# An antibody Fv against a RelE/ParE family toxin

The surface covered by the binder ran across several strands of the target, the loops beside them and the tail of the chain, mixing charged side chains with nonpolar ones. The target was a type II toxin-antitoxin system RelE/ParE family toxin from *Embleya hyalina*, possibly one domain of it. Every structure and binding outcome here was predicted, and none was measured.

Target sequence: MSYAVAYAPAAEVELRRLGPDPLRAFERGMGVLARDPYGHGSGPARAGYEDCRDATVADVVIRYEVSKSVLRVTVVRATPSPF

Starting Fv: VH: QVQLQESGPGLVKPSQTLSLTCTVSGGRLGSSRYAWSWIRQPPGKGLEWIGVIKYKGSTKYSPSLKSRVSISWDTSKNQFSLKLSSVTPADTAVYYCARLRIEHFSFFFDYWGQGTMVTVSS VL: QSALTQPPSVSGTPGQSVTISCAGANNNVDFGDFVSWYQQLPGTAPKLMIYKNSERPSGIPDRFSGSKSGNTASLTISGLQAEDEADYYCASYDGGNRMVFGTGTKLTVL

Computed backbone of the complex, before any changes:
């Protein structure tokens, strides 16, 4: 079962700054994340809060929220890593 | 188990270039999950971040040192290096190399070398 | 650029708890939200004690704990032991593509 992916306005603004190739790579990676939003390479943004998570997807660092009841991932922030 | 080891001269004369090398064992230098940093500590003083080199060779430096510092690497030798030009006695410090773990929005130094003392004196 | 301010020294007796503060950390939910803590025993390299504000690496005793509220991070050492006598540093990303260490705290065990 794959989660639906939604984007908060701040994340949409950041993602529009990507060129076409990085954006396509990001979108492919989000497909993988959506199949397992608790999976490899992700982790809770804060200890004890498993549904607010950080991950790196195709060199874009994201913070996202998992809504299990409606099978949705909402990307709250997206930005290239500063390092 | 990852290990870092600093090497280089312990005494450098004023106006010369301080040059140090960090040799990494038990891990690969070119992973995108890590950056490789130099940090120094003058005797009796606190830790000062110098800069970092990341996968693909990108560098970032402390603003206070940026005009005098260069960090480079040789991935075939699994080594990264520090050059600090035009040194003065104020550059006397223990110099550490360290691995910066890049974990999404979080950055922290998980492995450190033992440090090497560099004295700048005539 | 924000500096990370720590008290120059703290002290406690064996068995007590002490808390070391780290003020001026960025409260941005991005890269500046996380603080790490390092112990430096005399004559040795720093050692990672806490990352992501409150996470302990494997091998670090659970008597070391961390927290962050607003712009202030805290390291708490409970069940204080003589071997905890060391210098302690916080660190964080400062929003300008650089890492910043705190001013350092000498912990004395009386």
């Amino acid at each position: 079962m794959s989660y639906a992916v939604a984007y908060a306005p701040a994340a949409e603004v950041e993602l529009r700054r990507l060129g076409p190739d990085p954006l396509r790579a990001f979108e492919r990676g989000m497909g993988v994340l959506a199949r397992d939003p608790y999976g490899h390479g992700s982790g809770p943004a804060r200890a004890g809060y498993e549904d607010c998570r950080d991950a790196t997807v195709a060199d874009v660092v994201i913070r996202y929220e998992v809504s299990k009841s409606v099978l949705r991932v909402t990307v709250v922030r997206a930005t290239p890593s500063p390092f | 188990q990852v290990q870092l080891q600093e090497s280089g001269p312990g005494l450098v004369k004023p106006s010369q270039t301080l040059s140090l090398t960090c040799t990494v064992s038990g891990g690969r230098l070119g992973s995108s999950r890590y950056a490789w940093s130099w940090i120094r500590q003058p005797p009796g003083k606190g830790l000062e971040w110098i800069g970092v080199i990341k996968y693909k060779g990108s560098t970032k430096y402390s603003p206070s040192l940026k005009s005098r510092v260069s960090i480079s690497w040789d991935t075939s030798k699994n080594q990264f290096s520090l050059k600090l030009s035009s040194v003065t006695p104020a550059d006397t410090a223990v110099y550490y190399c360290a691995r910066l773990r890049i974990e999404h929005f979080s950055f922290f130094f998980d492995y450190w070398g033992q440090g090497t003392m560099v004295t700048v004196s005539s | 650029q924000s500096a990370l301010t720590q008290p120059p020294s703290v002290s406690g007796t064996p068995g007590q708890s002490v808390t070391i503060s780290c003020a001026g950390a960025n409260n941005n939910v991005d890269f500046g939200d996380f603080v790490s803590w390092y112990q430096q025993l005399p004559g040795t390299a720093p050692k990672l004690m806490i990352y992501k504000n409150s996470e302990r690496p494997s091998g670090i005793p659970d008597r070391f704990s961390g927290s962050k509220s607003g712009n202030t991070a805290s390291l708490t050492i409970s069940g204080l032991q003589a071997e905890d006598e060391a210098d302690y540093y916080c660190a964080s990303y400062d929003g300008g593509n650089r890492m910043v260490f705190g001013t350092g705290t000498k912990l004395t065990v009386l």

Heavy and light chain residues carry the prefixes H: and L:, and target residues carry none. Numbering is sequential along each chain. Each variant was made from, and compared with, the baseline, meaning the best design up to that point.

## The target's tail and Arg63

Tyrosine in place of H:Phe107, with glycine in place of L:Asn97, was expected to hurt binding badly. The phenylalanine had rested against Pro82 and the terminal Phe83, which the asparagine only grazed. The variant could not be placed reliably on the target, leaving it unclear whether the added hydroxyl, the flexible glycine or their combination was responsible.

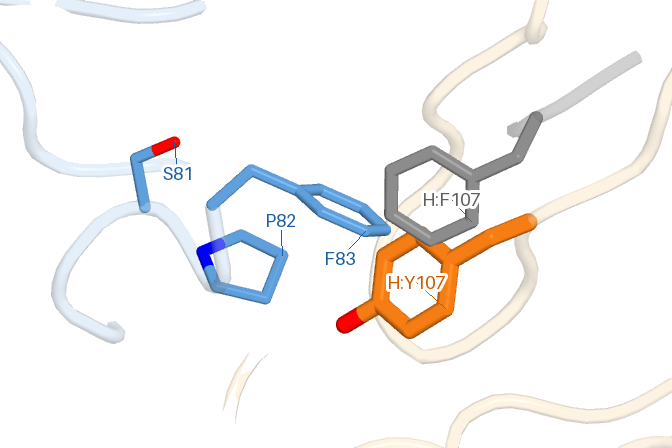
Tyrosine in place of H:Phe107 near Ser81, Pro82 and Phe83, with the old side chain gray, the new one orange and target residues blue. Each close-up shows one of several predicted models, with close polar atoms joined by dashes; the description keeps to bonds found in a majority of the models.

Glutamate in place of L:Asp33 and arginine in place of L:Asn97 were expected to help, and both entered the baseline. The aspartate had only brushed Arg46, whereas the longer glutamate formed a salt bridge with Arg63. Position 97 stayed at the fringe of Pro82 and Phe83, and the backbone of L:Val29 lost its hydrogen bond to Arg63. The new charge pair was the likelier cause, though it was not tested alone.

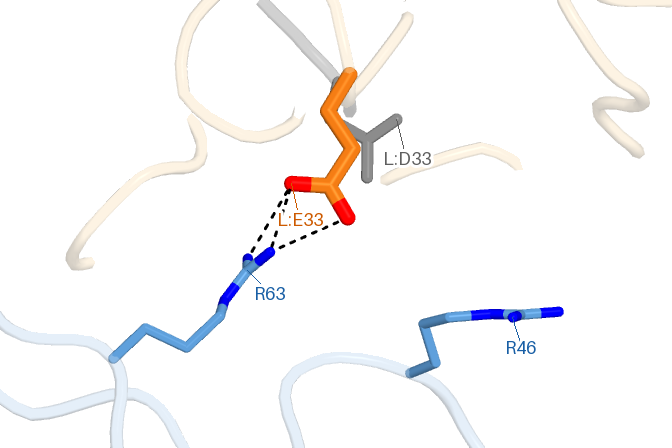
Glutamate in place of L:Asp33, with Arg46 and Arg63.

## The strand face

With methionine in place of H:Phe105 and arginine in place of L:Lys52, predicted binding suffered greatly. The ring had lain across Asp54, Val61, Ile62, Arg63 and Arg77, and the lysine had hydrogen-bonded to the backbone of Pro44. No dependable complex emerged. A flexible methionine may have covered that broad patch poorly, but the bulkier arginine could also have interfered.

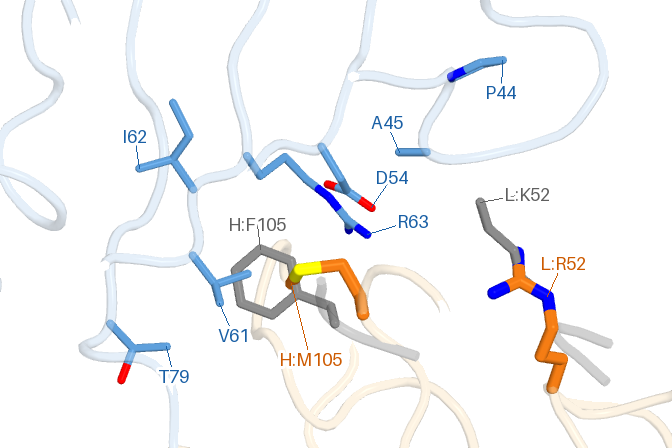
Methionine in place of H:Phe105 and arginine in place of L:Lys52, with Pro44, Asp54, Val61, Ile62 and Arg63.

Valine in place of H:Ile102, with leucine in place of H:Phe105, was also expected to hurt severely. The binding position became uncertain. Since the isoleucine had made no lasting contact, suspicion fell mainly on position 105, where leucine kept the nonpolar character but lacked the flat aromatic face.

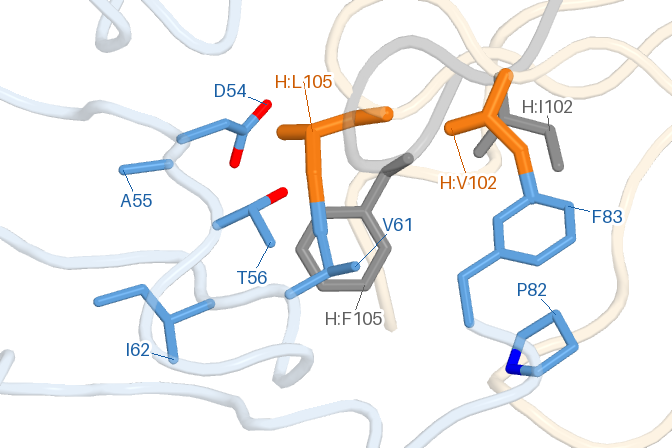
Leucine in place of H:Phe105 and valine in place of H:Ile102, with Asp54, Val61, Ile62, Pro82 and Phe83.

## Around Phe83

Leucine in place of H:Tyr55 and tryptophan in place of H:Leu100 were expected to do great harm. The tyrosine had no regular partner on the target, but H:Leu100 had helped enclose Phe83. The variant had no trustworthy bound arrangement, perhaps because tryptophan took up room that Phe83 needed.

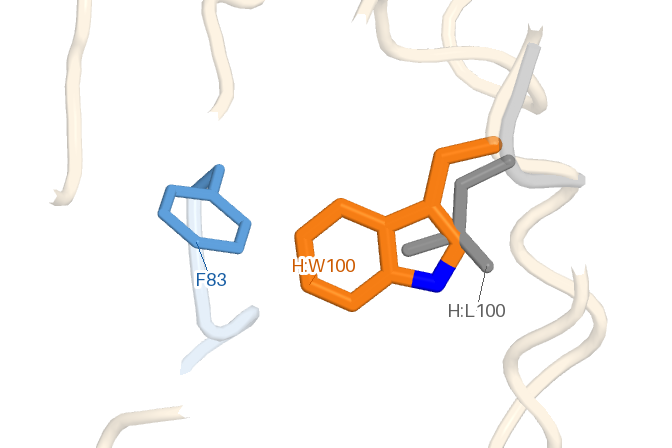
Tryptophan in place of H:Leu100, with Phe83.

Arginine in place of H:Leu100, on its own, was predicted to hurt sharply. Leucine's packing against Phe83 gave way to an unresolved complex. This isolated position 100 as sensitive, and suggested that a long, charged side chain suited the nonpolar enclosure poorly.

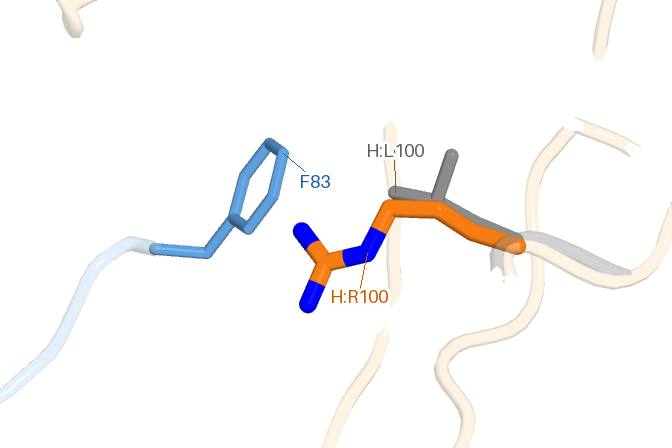
Arginine in place of H:Leu100 beside Phe83, with the variant laid onto the earlier design's pose.

A large loss was again expected from phenylalanine in place of H:Leu100 with glutamine in place of L:Met99. Both original residues had touched Phe83, and the variant found no convincing position. Extra bulk on one side or extra polarity on the other could have spoiled the fit.

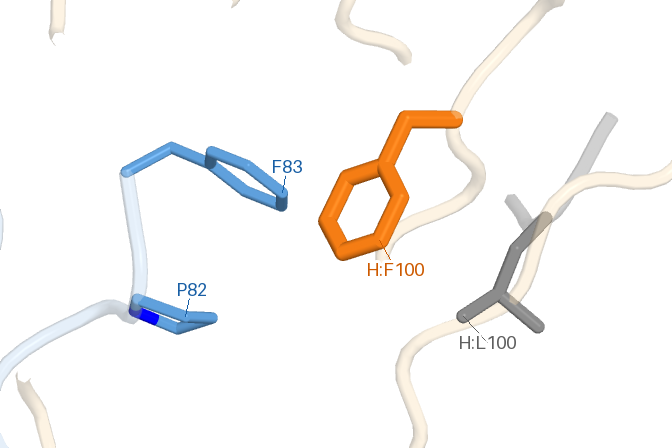
Phenylalanine in place of H:Leu100, with Pro82 and Phe83.

## Polar groups beside the strands

Tryptophan in place of H:His104, asparagine in place of L:Asp30 and arginine in place of L:Tyr93 were together expected to hurt heavily. The histidine had packed against Asp54 and Ala55 while hydrogen-bonding to the Gly41 backbone and to Thr56. The aspartate had paired with Arg77, and the tyrosine had lain against Pro82 and Phe83, bonding to the proline's backbone. With so much altered and no reliable complex, the cause could not be narrowed down.

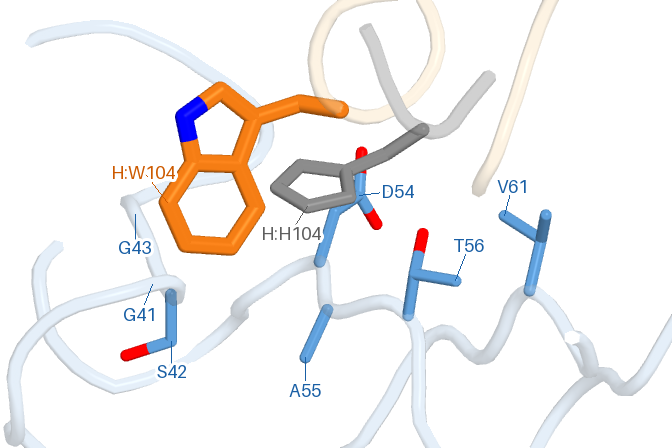
Tryptophan in place of H:His104 near Gly41, Asp54, Ala55 and Thr56, with the variant laid onto the earlier design's pose.

Leucine in place of H:Tyr55, this time with tyrosine in place of L:Asp30, was expected to make little difference, and the baseline stood. Position 55 remained out of steady contact. The new tyrosine packed against Arg77 without the salt bridge, and H:Phe105 gained contact with Thr79. That charge pair therefore seemed dispensable, and the tolerance of H:Leu55 pointed back to H:Trp100 as the earlier problem.

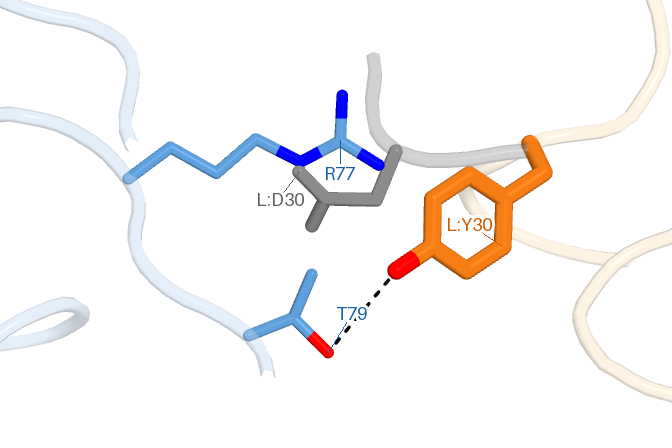
Tyrosine in place of L:Asp30 near Arg77 and Thr79, with the old binder laid onto the new pose.

Tyrosine in place of L:Phe34 was expected to help and was carried forward. Phenylalanine had merely skimmed Ala45, Asp54 and Arg63, whereas tyrosine hydrogen-bonded to the Ala45 backbone and to Arg63. H:Phe105 also reached Thr79. The only chemical change was a hydroxyl, which apparently gave the ring a way to engage its polar surroundings.

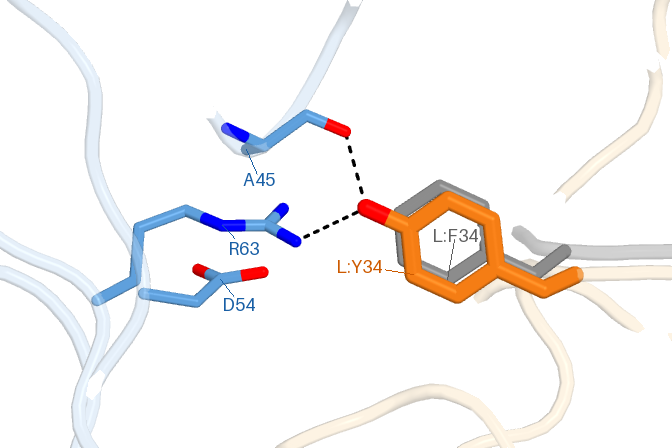
Tyrosine in place of L:Phe34, with Ala45, Asp54 and Arg63.

## Between the tail and the strands

No clear change was expected from asparagine in place of H:Lys54, valine in place of H:Phe107 and isoleucine in place of L:Phe31, so none was kept. Asparagine preserved the packing and backbone hydrogen bond at Phe83, and valine still touched Pro82 and Phe83. Isoleucine lost the ring's contacts with Val61, Thr79 and Pro82. Meanwhile H:Trp49 met Phe83, and H:Tyr55 and H:Lys56 engaged Asp59, so gains may have offset losses.

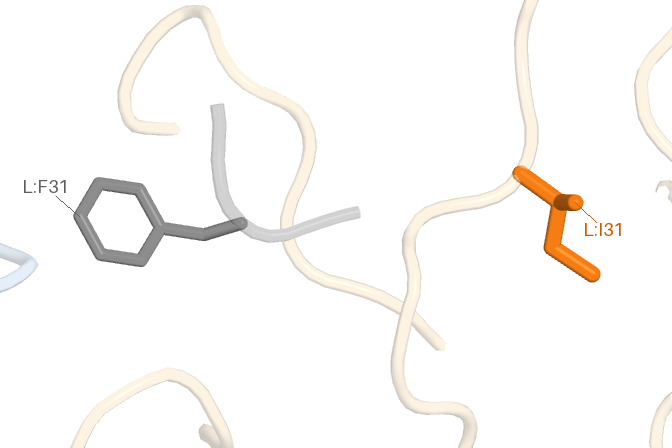
Isoleucine in place of L:Phe31, with the old binder laid onto the new pose and no target residue close enough to draw.

Tyrosine in place of H:Phe105 and asparagine in place of L:Tyr34 were expected to hurt considerably. The modelled complex became unreliable. A hydroxyl may have fitted poorly where phenylalanine spanned the strands, while asparagine was probably too short to reach Ala45 and Arg63 as tyrosine had. Either could have accounted for the loss.

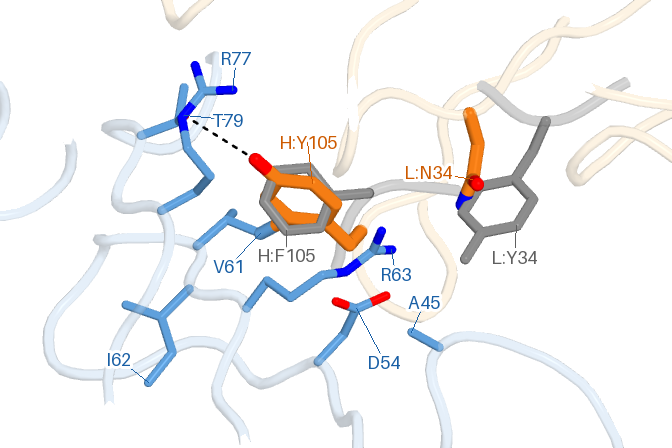
Tyrosine in place of H:Phe105 and asparagine in place of L:Tyr34, with Ala45, Asp54, Val61, Arg63 and Thr79.

Leucine in place of H:Lys60, lysine in place of H:His104 and isoleucine in place of L:Phe31 brought a steep predicted decline. No credible placement remained. H:Lys60 had been marginal at Pro82 and Phe83, and L:Ile31 had been tolerated before. That left the histidine as the main suspect, since a flexible lysine would struggle to reproduce its compact hydrogen bonding to Gly41 and Thr56.

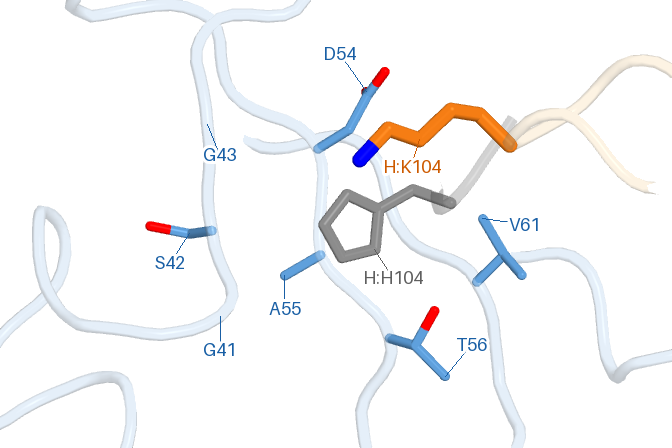
Lysine in place of H:His104, with Gly41, Asp54, Ala55 and Thr56.

Tyrosine in place of H:Arg33, glutamine in place of H:Lys54 and valine in place of L:Tyr93 were expected neither to help nor to hurt, and were set aside. Position H:33 had no steady contact before or after. Glutamine packed against Phe83 without lysine's hydrogen bond, and valine lost touch with Pro82 and Phe83. New hydrogen bonds, from L:Asp30 to Thr79 and from L:Arg97 to Thr79 and the Pro80 backbone, may have compensated.

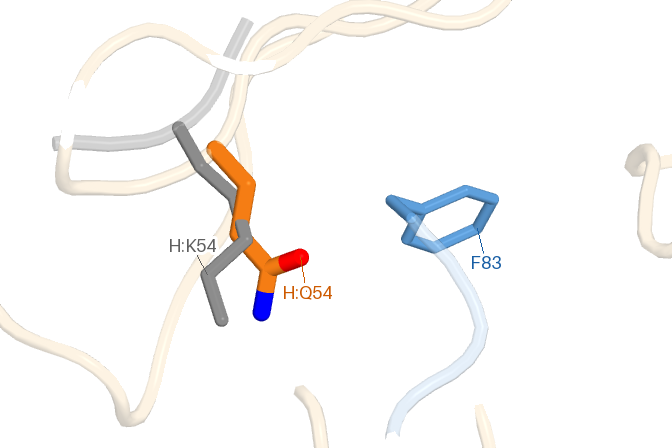
Glutamine in place of H:Lys54, with Phe83.

## Asp59 and the Ala45 loop

Arginine in place of H:Ser32 left predicted binding about level and was not retained. Serine had made no steady contact, whereas arginine formed a salt bridge with Asp59. The cost of ordering and desolvating a long side chain may have cancelled the attraction.

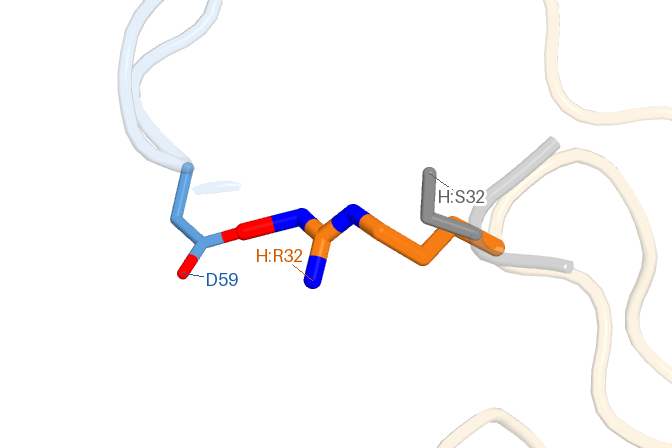
Arginine in place of H:Ser32, with Asp59.

Arginine in place of H:Ser32, asparagine in place of H:Lys54 and tyrosine in place of H:Phe107 were jointly expected to help, and became the baseline. Asp59 formed salt bridges with H:Arg32 and H:Lys56 and a hydrogen bond with H:Tyr55. Asparagine kept the packing at Phe83 but not the hydrogen bond, tyrosine still covered Pro82 and Phe83, and H:Ile102 joined in at Phe83. L:Phe31 lost its contacts.

H:Tyr55 and H:Lys56 had reached Asp59 in both variants containing H:Asn54, hinting that it repositioned their loop, but no single replacement could be credited. The result also showed that H:Tyr107, part of the first variant, could be accommodated in this setting.

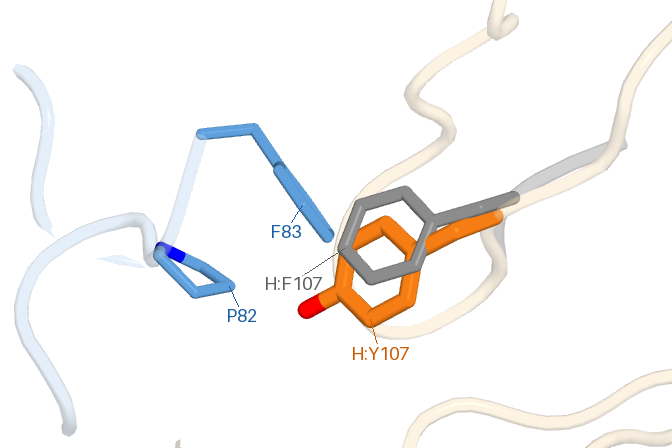
Tyrosine in place of H:Phe107, with Pro82 and Phe83.

Methionine in place of L:Tyr34 was expected to hurt greatly and was dropped. Tyrosine had by then hydrogen-bonded to Asp54, Arg63 and the Ala45 backbone. Methionine only grazed them, much as phenylalanine had, and L:Lys52 lost its bond to the Pro44 backbone. This supported the inference that the hydroxyl mattered.

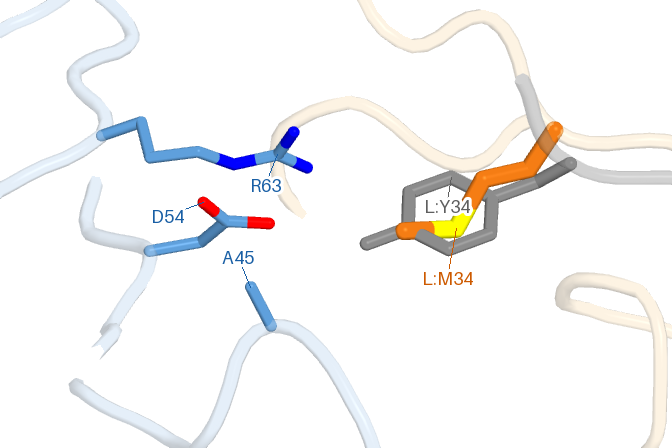
Methionine in place of L:Tyr34, with Ala45, Asp54 and Arg63.

## The whole interface

The best design carried H:Arg32, H:Asn54, H:Tyr107, L:Glu33, L:Tyr34 and L:Arg97. It was predicted to bind far better than the start, with a confidently modelled interface.

Final Fv: VH: QVQLQESGPGLVKPSQTLSLTCTVSGGRLGSRRYAWSWIRQPPGKGLEWIGVINYKGSTKYSPSLKSRVSISWDTSKNQFSLKLSSVTPADTAVYYCARLRIEHFSYFFDYWGQGTMVTVSS VL: QSALTQPPSVSGTPGQSVTISCAGANNNVDFGEYVSWYQQLPGTAPKLMIYKNSERPSGIPDRFSGSKSGNTASLTISGLQAEDEADYYCASYDGGRRMVFGTGTKLTVL

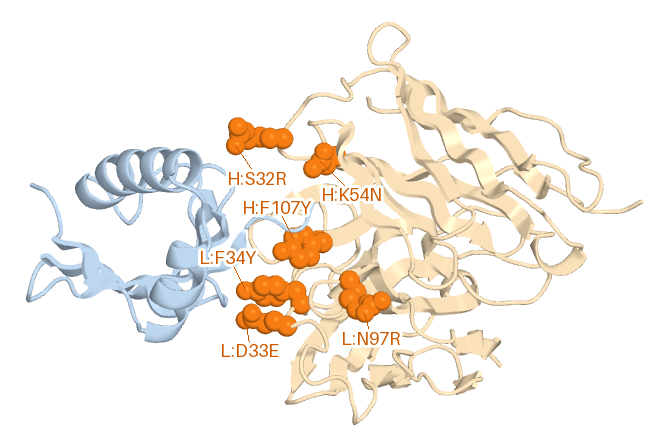
The final complex, with the target pale blue, the binder pale orange and side chains that differ from the start as orange spheres.

The predictions favored a compact nonpolar leucine at H:100 against Phe83, phenylalanine at H:105 across the strands, and histidine at H:104 beside Gly41 and Thr56. Every variant altering these positions fared much worse, although only H:100 was changed alone. At L:34 they favored tyrosine, with a hydroxyl able to reach Ala45, Asp54 and Arg63.

Complementary charges accompanied the predicted gains: glutamate at L:33 facing Arg63 and Arg77, and H:Arg32 and H:Lys56 facing Asp59. An added salt bridge alone was not enough at H:32, and H:54, H:107, L:30, L:31 and L:93 allowed some variation. The predictions argued most against bulk or charge at H:100, disturbing H:His104 or H:Phe105, and removing the hydroxyl at L:34.